Edits to a minibinder against a DjlA co-chaperone domain

Target sequence: MFANLLSALTGHRHEETLPEPDAAMALGALLVRVAKSNLSYRVEEIRRIDRLLAKIHDLSPVDAAKMRATCEKLEKRAPPTEIFAELIREGVDFDDRLQALEAMWQVVLADGKQSPEQTEIVTRAQHALGLSEADNLTARTRAKQAR

Starting binder: MKKLSEEEKKEILKRAEKLIKKYDPNFDYDPEGESFEDAFYDYFAYLIYLVNNNDDIDYDKAMEEFKELLKEIV

Backbone model:
Amino acid sequence: MFANLLSALTGHRHEETLPEPDAAMALGALLVRVAKSNLSYRVEEIRRIDRLLAKIHDLSPVDAAKMRATCEKLEKRAPPTEIFAELIREGVDFDDRLQALEAMWQVVLADGKQSPEQTEIVTRAQHALGLSEADNLTARTRAKQAR
Amino acid sequence: MKKLSEEEKKEILKRAEKLIKKYDPNFDYDPEGESFEDAFYDYFAYLIYLVNNNDDIDYDKAMEEFKELLKEIV
Repeated sequence: MFANLLSALTGHRHEETLPEPDAAMALGALLVRVAKSNLSYRVEEIRRIDRLLAKIHDLSPVDAAKMRATCEKLEKRAPPTEIFAELIREGVDFDDRLQALEAMWQVVLADGKQSPEQTEIVTRAQHALGLSEADNLTARTRAKQAR
Repeated sequence: MKKLSEEEKKEILKRAEKLIKKYDPNFDYDPEGESFEDAFYDYFAYLIYLVNNNDDIDYDKAMEEFKELLKEIV
């Protein structure tokens, strides 16, 4: 683990160009947007994003952090939330779309404030992902239990 | 990985925190309850966030400083 990190840092140059977003990056960018919406982007949110990206995409911790960094740059360009959710809907099956919604609730609940802005972003994502109100309740309940 | 005492691990984590706070003085994180490996990766992940979201931070300098900490572990 540490040896792989050291190897990755030795001689590597910072990537400056953004690739075209796909379903994987759209999920990461949407999670970043939810986490940043309360202006409190903390280690705990970053850890959740990295662990989820690593799990879903079978990435090493280093590669998950690099993917999140790309997602952060993509999110800064401020595409509409519906674009990210639409990419996920087209490229991701129902169970994974539900898992994405659950991840968004995990980020919101970890903050503890559940600001109206965060809730609105998650609700818009739910609708764009084609998930029902019952699906949203399921995702939120699972997120509370996973705490 | 080198064989590190619990005291040496705590010192390395303190140096990682100091490095982060040099770039973000308001940094607020308590690694209590996390393994040494997970806590160290948390500092790395946050540094990656900082260098990619703040053009004022010299990416190469920050990564080199973090790499020096990592060399004490490997």

The target was the co-chaperone DjlA N-terminal domain-containing protein from Thalassovita. Its site combined a greasy N-terminal stretch (Phe2, Leu5, Leu6, Leu9), a patch where Val43 and Ile46 lay beside Arg47 and Arg51, and a helix running from Pro61 to Lys76. The 74-residue binder met it mainly through its second and third helices and the loop before helix 2.

All structures and binding outcomes here came from computation, and none was measured. Each mutant was built on and compared with the best design so far, called the reference. Edited positions always belong to the binder.

1. The first mutant combined phenylalanine 44 to tryptophan, isoleucine 48 to leucine and aspartate 55 to glutamate. In helix 2, Phe44 had rested on target Leu5 and Leu9, while Ile48 had only grazed Ala65, Arg68 and Ala69; loop residue Asp55 had no lasting contact. The set likely favored complex formation and became the reference. Trp44 reached target Leu5, Val62 and Ala65, Leu48 settled on Ala65 and Ala69, and Glu55 stayed unengaged. Fuller nonpolar packing may have helped, though the edits were tested together.

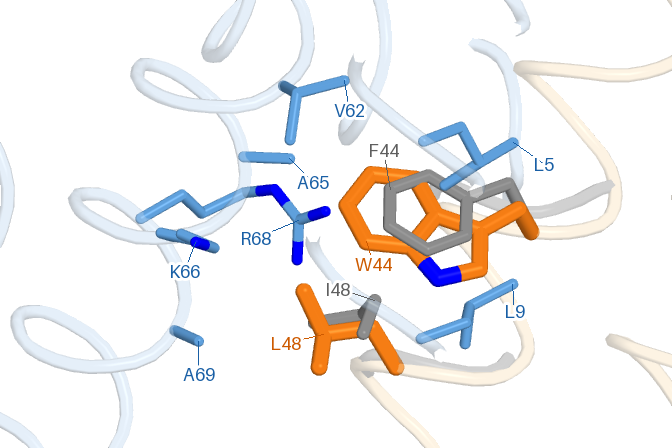
Phenylalanine 44 to tryptophan and isoleucine 48 to leucine near target Leu5, Val62, Ala65 and Ala69, with old side chains gray, new ones orange and target residues blue. In every panel, a dashed line is a polar contact in that particular model; the text goes by what most predictions agree on, which may be fewer bonds.

2. Next came phenylalanine 36 to leucine, glutamate 37 to glutamine and asparagine 52 to histidine, all in helix 2. The first two had touched target Phe2, and Asn52 had touched Lys73. Against the reference, these edits were predicted to make a poorer binder. Gln37 kept its contact and His52 added target Ala69, but Leu36 hardly reached Phe2. Losing that aromatic pairing was one possible cause.

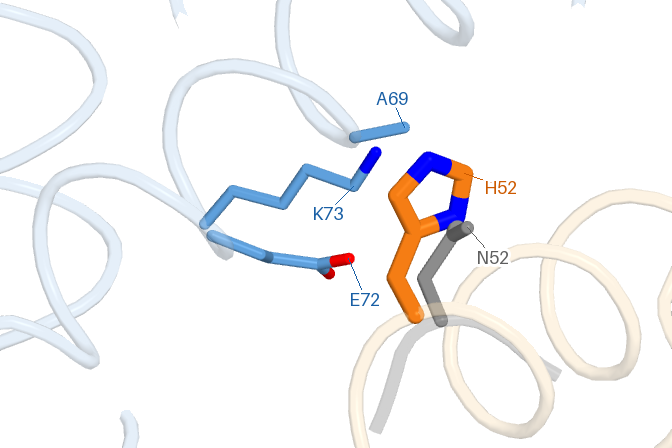
Asparagine 52 to histidine beside target Ala69, Glu72 and Lys73.

3. This mutant carried alanine 45 to arginine, lysine 67 to glutamate and isoleucine 73 to arginine. Ala45, in helix 2, had made a backbone hydrogen bond to target Arg68; in helix 3, Lys67 had lain against Leu6 and Leu9, and Ile73 against Phe2. With these introduced, the model showed much looser binding. No reliable pose emerged. New charges against greasy surfaces could explain it, but no single edit could be blamed.

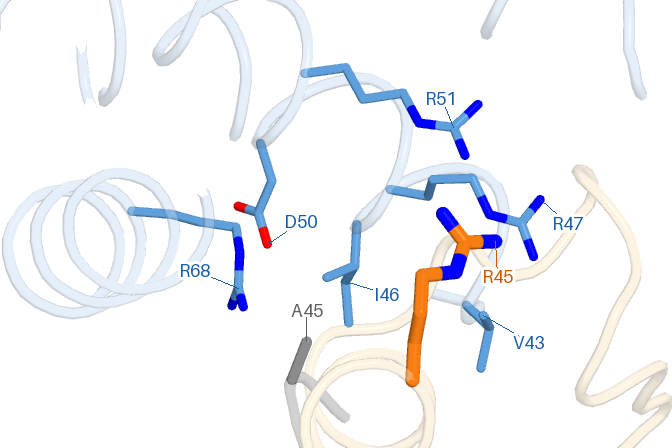
Alanine 45 to arginine, laid onto the earlier design's pose, near target Ile46, Arg47, Asp50 and Arg68.

4. Leucine 48 to isoleucine changed the residue sitting on target Ala65 and Ala69. The predicted outcome, with the reference as the comparison, was a loss. Ile48 merely brushed target Arg68 and Ala69, probably because its earlier branching reached the alanines less well. This suggested that Leu48 had contributed to the first mutant's gain.

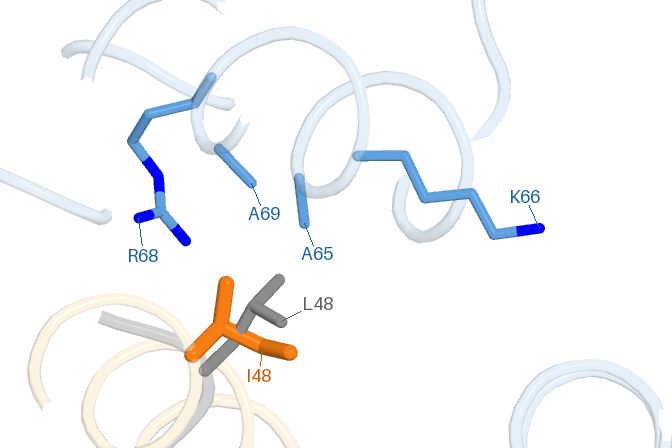
Leucine 48 to isoleucine facing target Ala65, Lys66, Arg68 and Ala69.

5. Valine 74 to leucine altered the binder's last residue, which had touched target Phe2. The edit likely left complex formation about unaffected and was not kept. Leu74 leaned on target Leu6 instead, apparently trading one greasy contact for another.

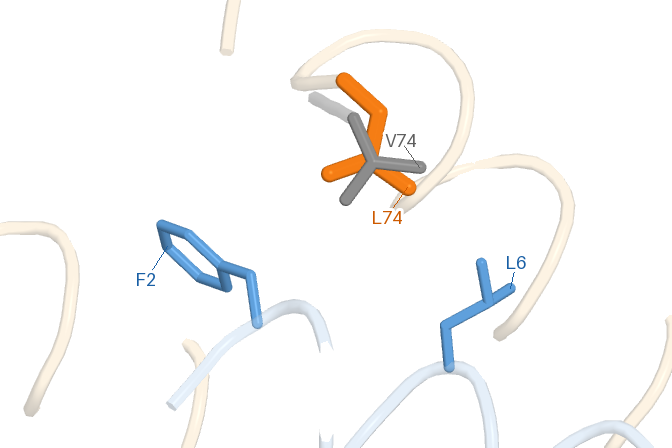
Valine 74 to leucine near target Phe2 and Leu6.

6. Tyrosine 29 to leucine replaced a loop residue that had covered target Val43 and hydrogen-bonded to Arg47. This was predicted to leave a far poorer binder than the reference. Leu29 still touched Val43 but could not make the hydrogen bond. The missing hydroxyl may have mattered, as may the ring, which could have braced the loop.

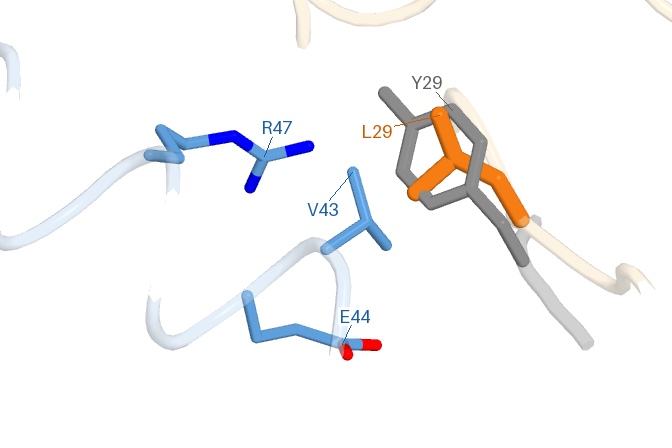
Tyrosine 29 to leucine beside target Val43, Glu44 and Arg47.

7. Alanine 45 to glutamate changed the residue whose backbone had bonded to target Arg68. On introducing it, the expected result was much looser binding, and the model found no dependable pose. Despite the target's nearby arginines, the position seemed unsuited to charge, perhaps because a carboxylate would be buried near target Ile46 and Asp50.

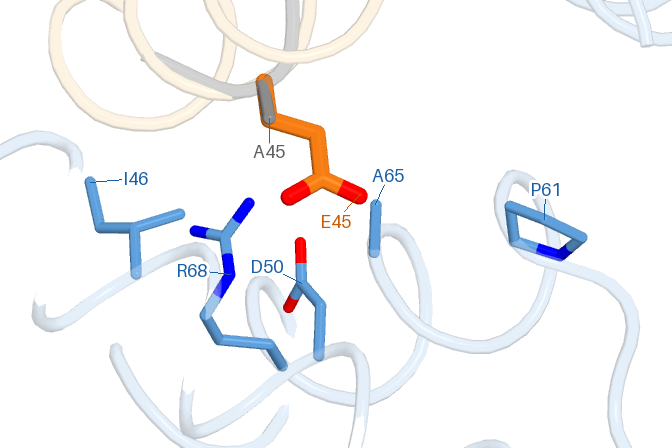
Alanine 45 to glutamate, laid onto the earlier design's pose, near target Ile46, Asp50 and Arg68.

8. Phenylalanine 27 to alanine shortened another loop residue lying on target Val43. The computed outcome against the reference was a loss. Ala27 held no consistent contact, presumably because a methyl group could not span the gap that the ring had filled.

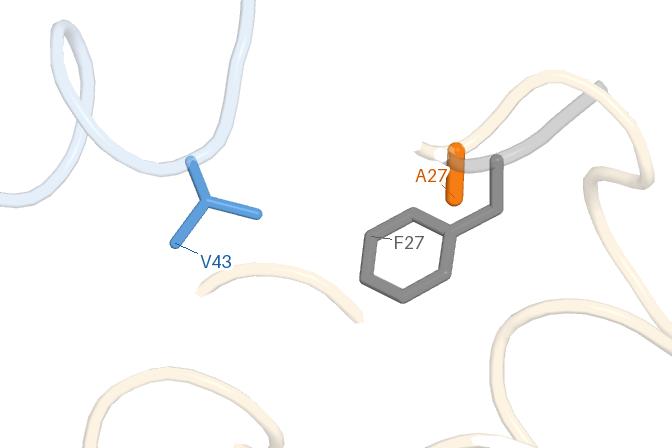
Phenylalanine 27 to alanine near target Val43.

9. Phenylalanine 36 to isoleucine swapped out the ring resting on target Phe2. The edit likely disfavored complex formation. Ile36 scarcely met Phe2, like Leu36 before it, and new contacts from binder Tyr59 to target His12 and His14 did not compensate. A smaller aliphatic side chain seemed a poor substitute for the ring.

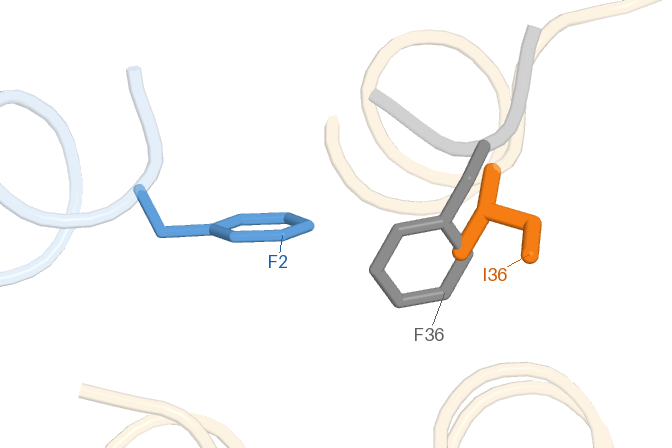
Phenylalanine 36 to isoleucine beside target Phe2.

10. Glutamate 34 to glutamine, tryptophan 44 to arginine and lysine 67 to asparagine came together. Loop residue Glu34 had formed a salt bridge with target Arg51, Trp44 had covered Leu5, Val62 and Ala65, and Lys67 had touched Leu6 and Leu9. The mutant was predicted to be a far poorer binder, with no trustworthy pose. Arginine in a nonpolar pocket was a plausible culprit, but the other edits also removed a charge pairing and shortened a packing side chain.

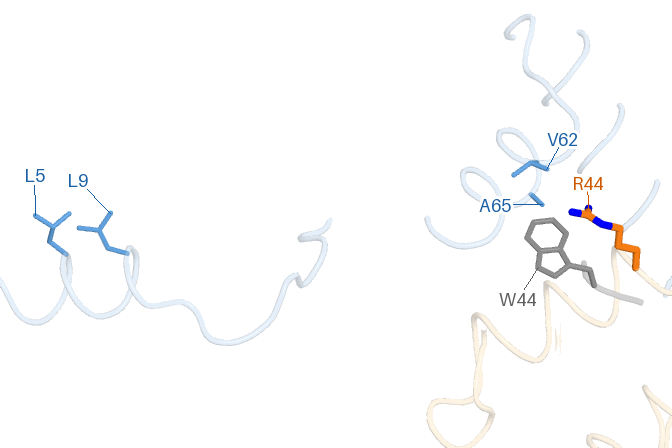
Tryptophan 44 to arginine among target Leu5, Leu9, Val62 and Ala65.

11. Glutamate 34 to aspartate shortened the acid paired with target Arg51. With this edit, the model showed looser binding. Asp34 paired with target Arg47 instead. Reach may have mattered as well as charge, though a salt bridge remained and the contacts did not fully explain the drop.

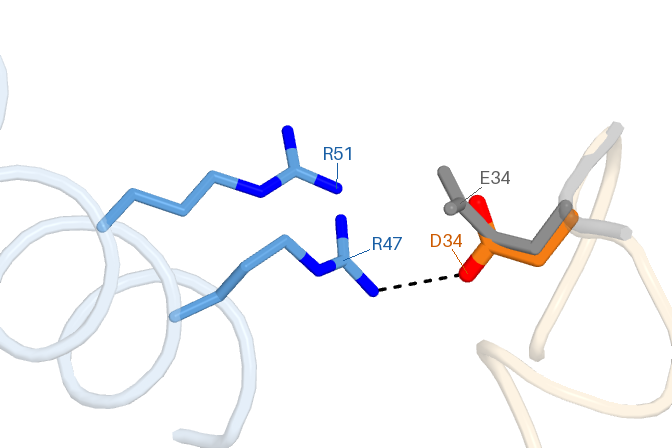
Glutamate 34 to aspartate near target Arg47 and Arg51.

12. Alanine 45 to isoleucine enlarged a residue whose only contact had been the backbone bond to target Arg68. The predicted outcome was a gain, and this mutant became the reference. Ile45 kept that bond and added packing against target Ile46 and Arg47, probably filling spare room without burying a charge. The gain came even though binder Tyr29 lost its hydrogen bond to target Arg47 and binder Glu34 its bridge to Arg51, so neither looked indispensable.

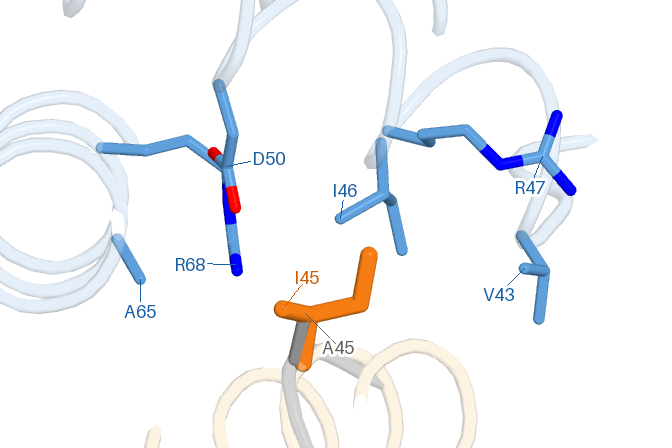
Alanine 45 to isoleucine near target Val43, Ile46, Arg47 and Arg68.

13. Tyrosine 41 to tryptophan changed a helix 2 residue that had touched target Met1, Leu5 and Pro61 and hydrogen-bonded to the backbone of Pro61 and Val62. It likely left complex formation much as it was, and the reference stood. Trp41 added packing on target Phe2 and Val62 but gave up the hydrogen bonds, and the two effects may have cancelled.

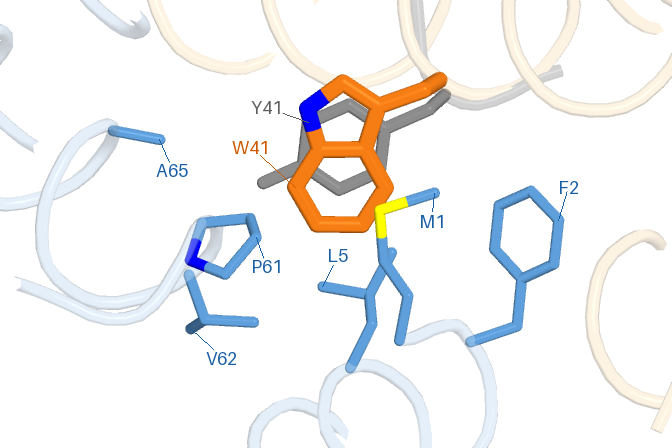
Tyrosine 41 to tryptophan among target Met1, Phe2, Leu5, Pro61 and Val62.

14. This mutant joined tyrosine 29 to lysine, isoleucine 45 to tryptophan and tyrosine 49 to lysine. Tyr29 had lain on target Val43, Ile45 on Ile46 and Arg47, and Tyr49 on the target's Tyr41 and Ile46. A far poorer binder was predicted, and no pose was convincing. Trp45 may have been too bulky, and the lysines put positive charge near the target's arginines, but these effects could not be separated.

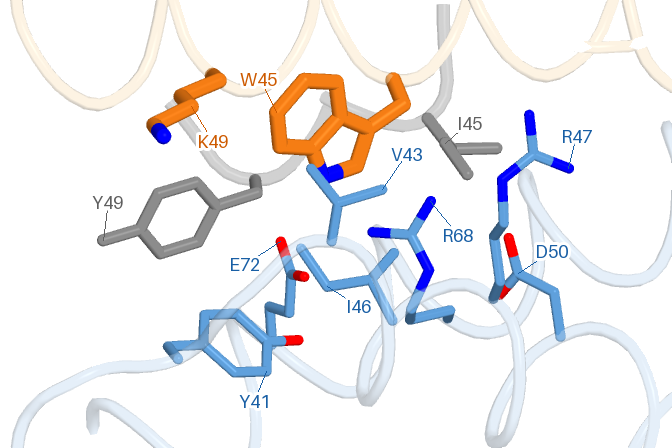
Isoleucine 45 to tryptophan and tyrosine 49 to lysine near target Tyr41, Ile46, Arg47 and Arg68.

15. Leucine 48 to glutamate put an acid where leucine had covered target Ala65 and Ala69. Once it was introduced, much looser binding was predicted. Glu48 found no stable partner, even with target Lys66 and Arg68 nearby. The alanines apparently called for a nonpolar cover.

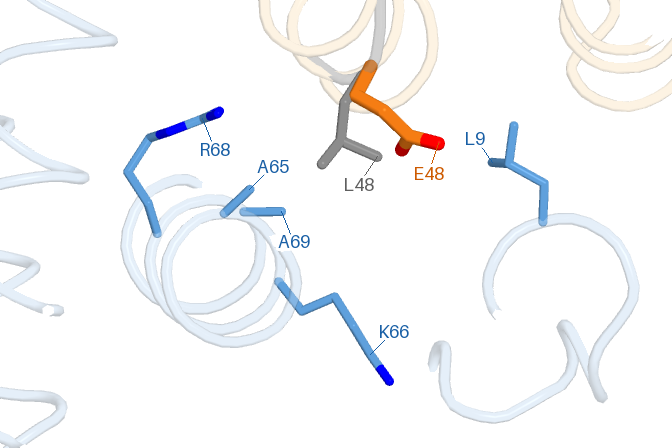
Leucine 48 to glutamate facing target Ala65, Lys66, Arg68 and Ala69.

16. Leucine 48 to phenylalanine put a ring in place of the same contact with target Ala65 and Ala69. The computed outcome against the reference was a gain, and the edit was kept. Phe48 covered both alanines and reached target Lys66, while binder Asn53 gained a hydrogen bond to Lys76. The broad ring probably suited the shallow surface left by the alanines, outweighing lost contacts such as binder Ile45's backbone bond to target Arg68.

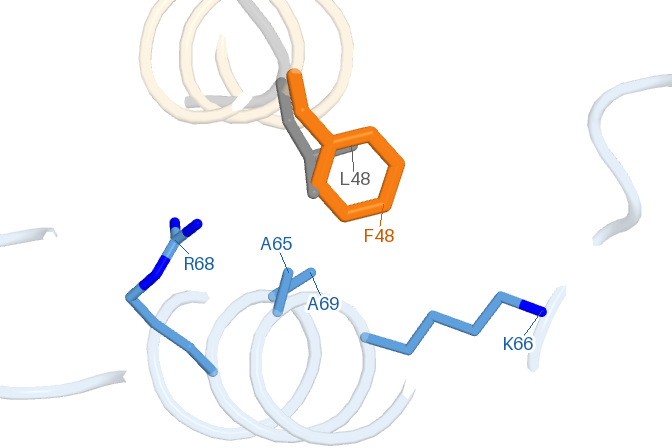
Leucine 48 to phenylalanine facing target Ala65, Lys66, Arg68 and Ala69.

Mutant 16 was the best design overall, with a confidently modelled interface and predicted binding far better than the starting binder's. It differed from the start by Trp44, Ile45, Phe48 and Glu55, the last with no demonstrated role.

Final binder: MKKLSEEEKKEILKRAEKLIKKYDPNFDYDPEGESFEDAFYDYWIYLFYLVNNNEDIDYDKAMEEFKELLKEIV

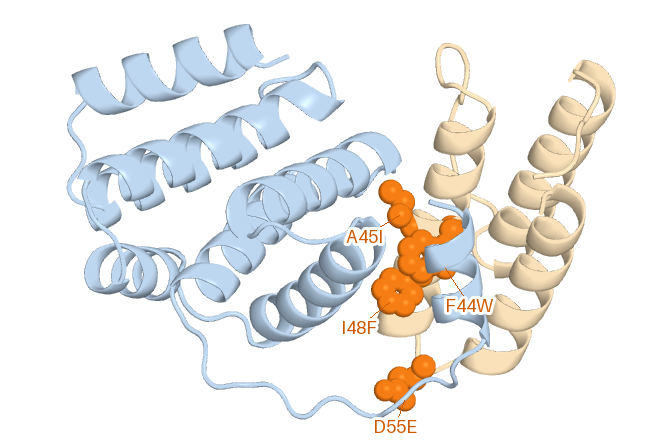
The whole final complex, with the target pale blue, the binder pale orange and side chains that differ from the start as orange spheres.

For this target, the predictions favored nonpolar packing along binder helix 2: a medium-sized hydrophobe at 45 against target Ile46 and Arg47, and a ring at 48 over Ala65 and Ala69, where phenylalanine beat leucine and leucine beat isoleucine. Tryptophan at 44 fitted against target Leu5 and Ala65, though it was never tested alone. The predictions also favored keeping aromatics at binder 27 and 29 over target Val43, phenylalanine at 36, and glutamate over aspartate at 34 near the target's arginines. Binder Leu70 and Ile73 lay against the target's greasy N-terminus, while positions 41 and 74 tolerated the similar, larger residues tried. The things to avoid, by these predictions, were shrinking the rings at 27, 29 and 36 and putting charge into the packed face, above all at 45 and 48, however inviting the target's neighboring arginines and lysines looked.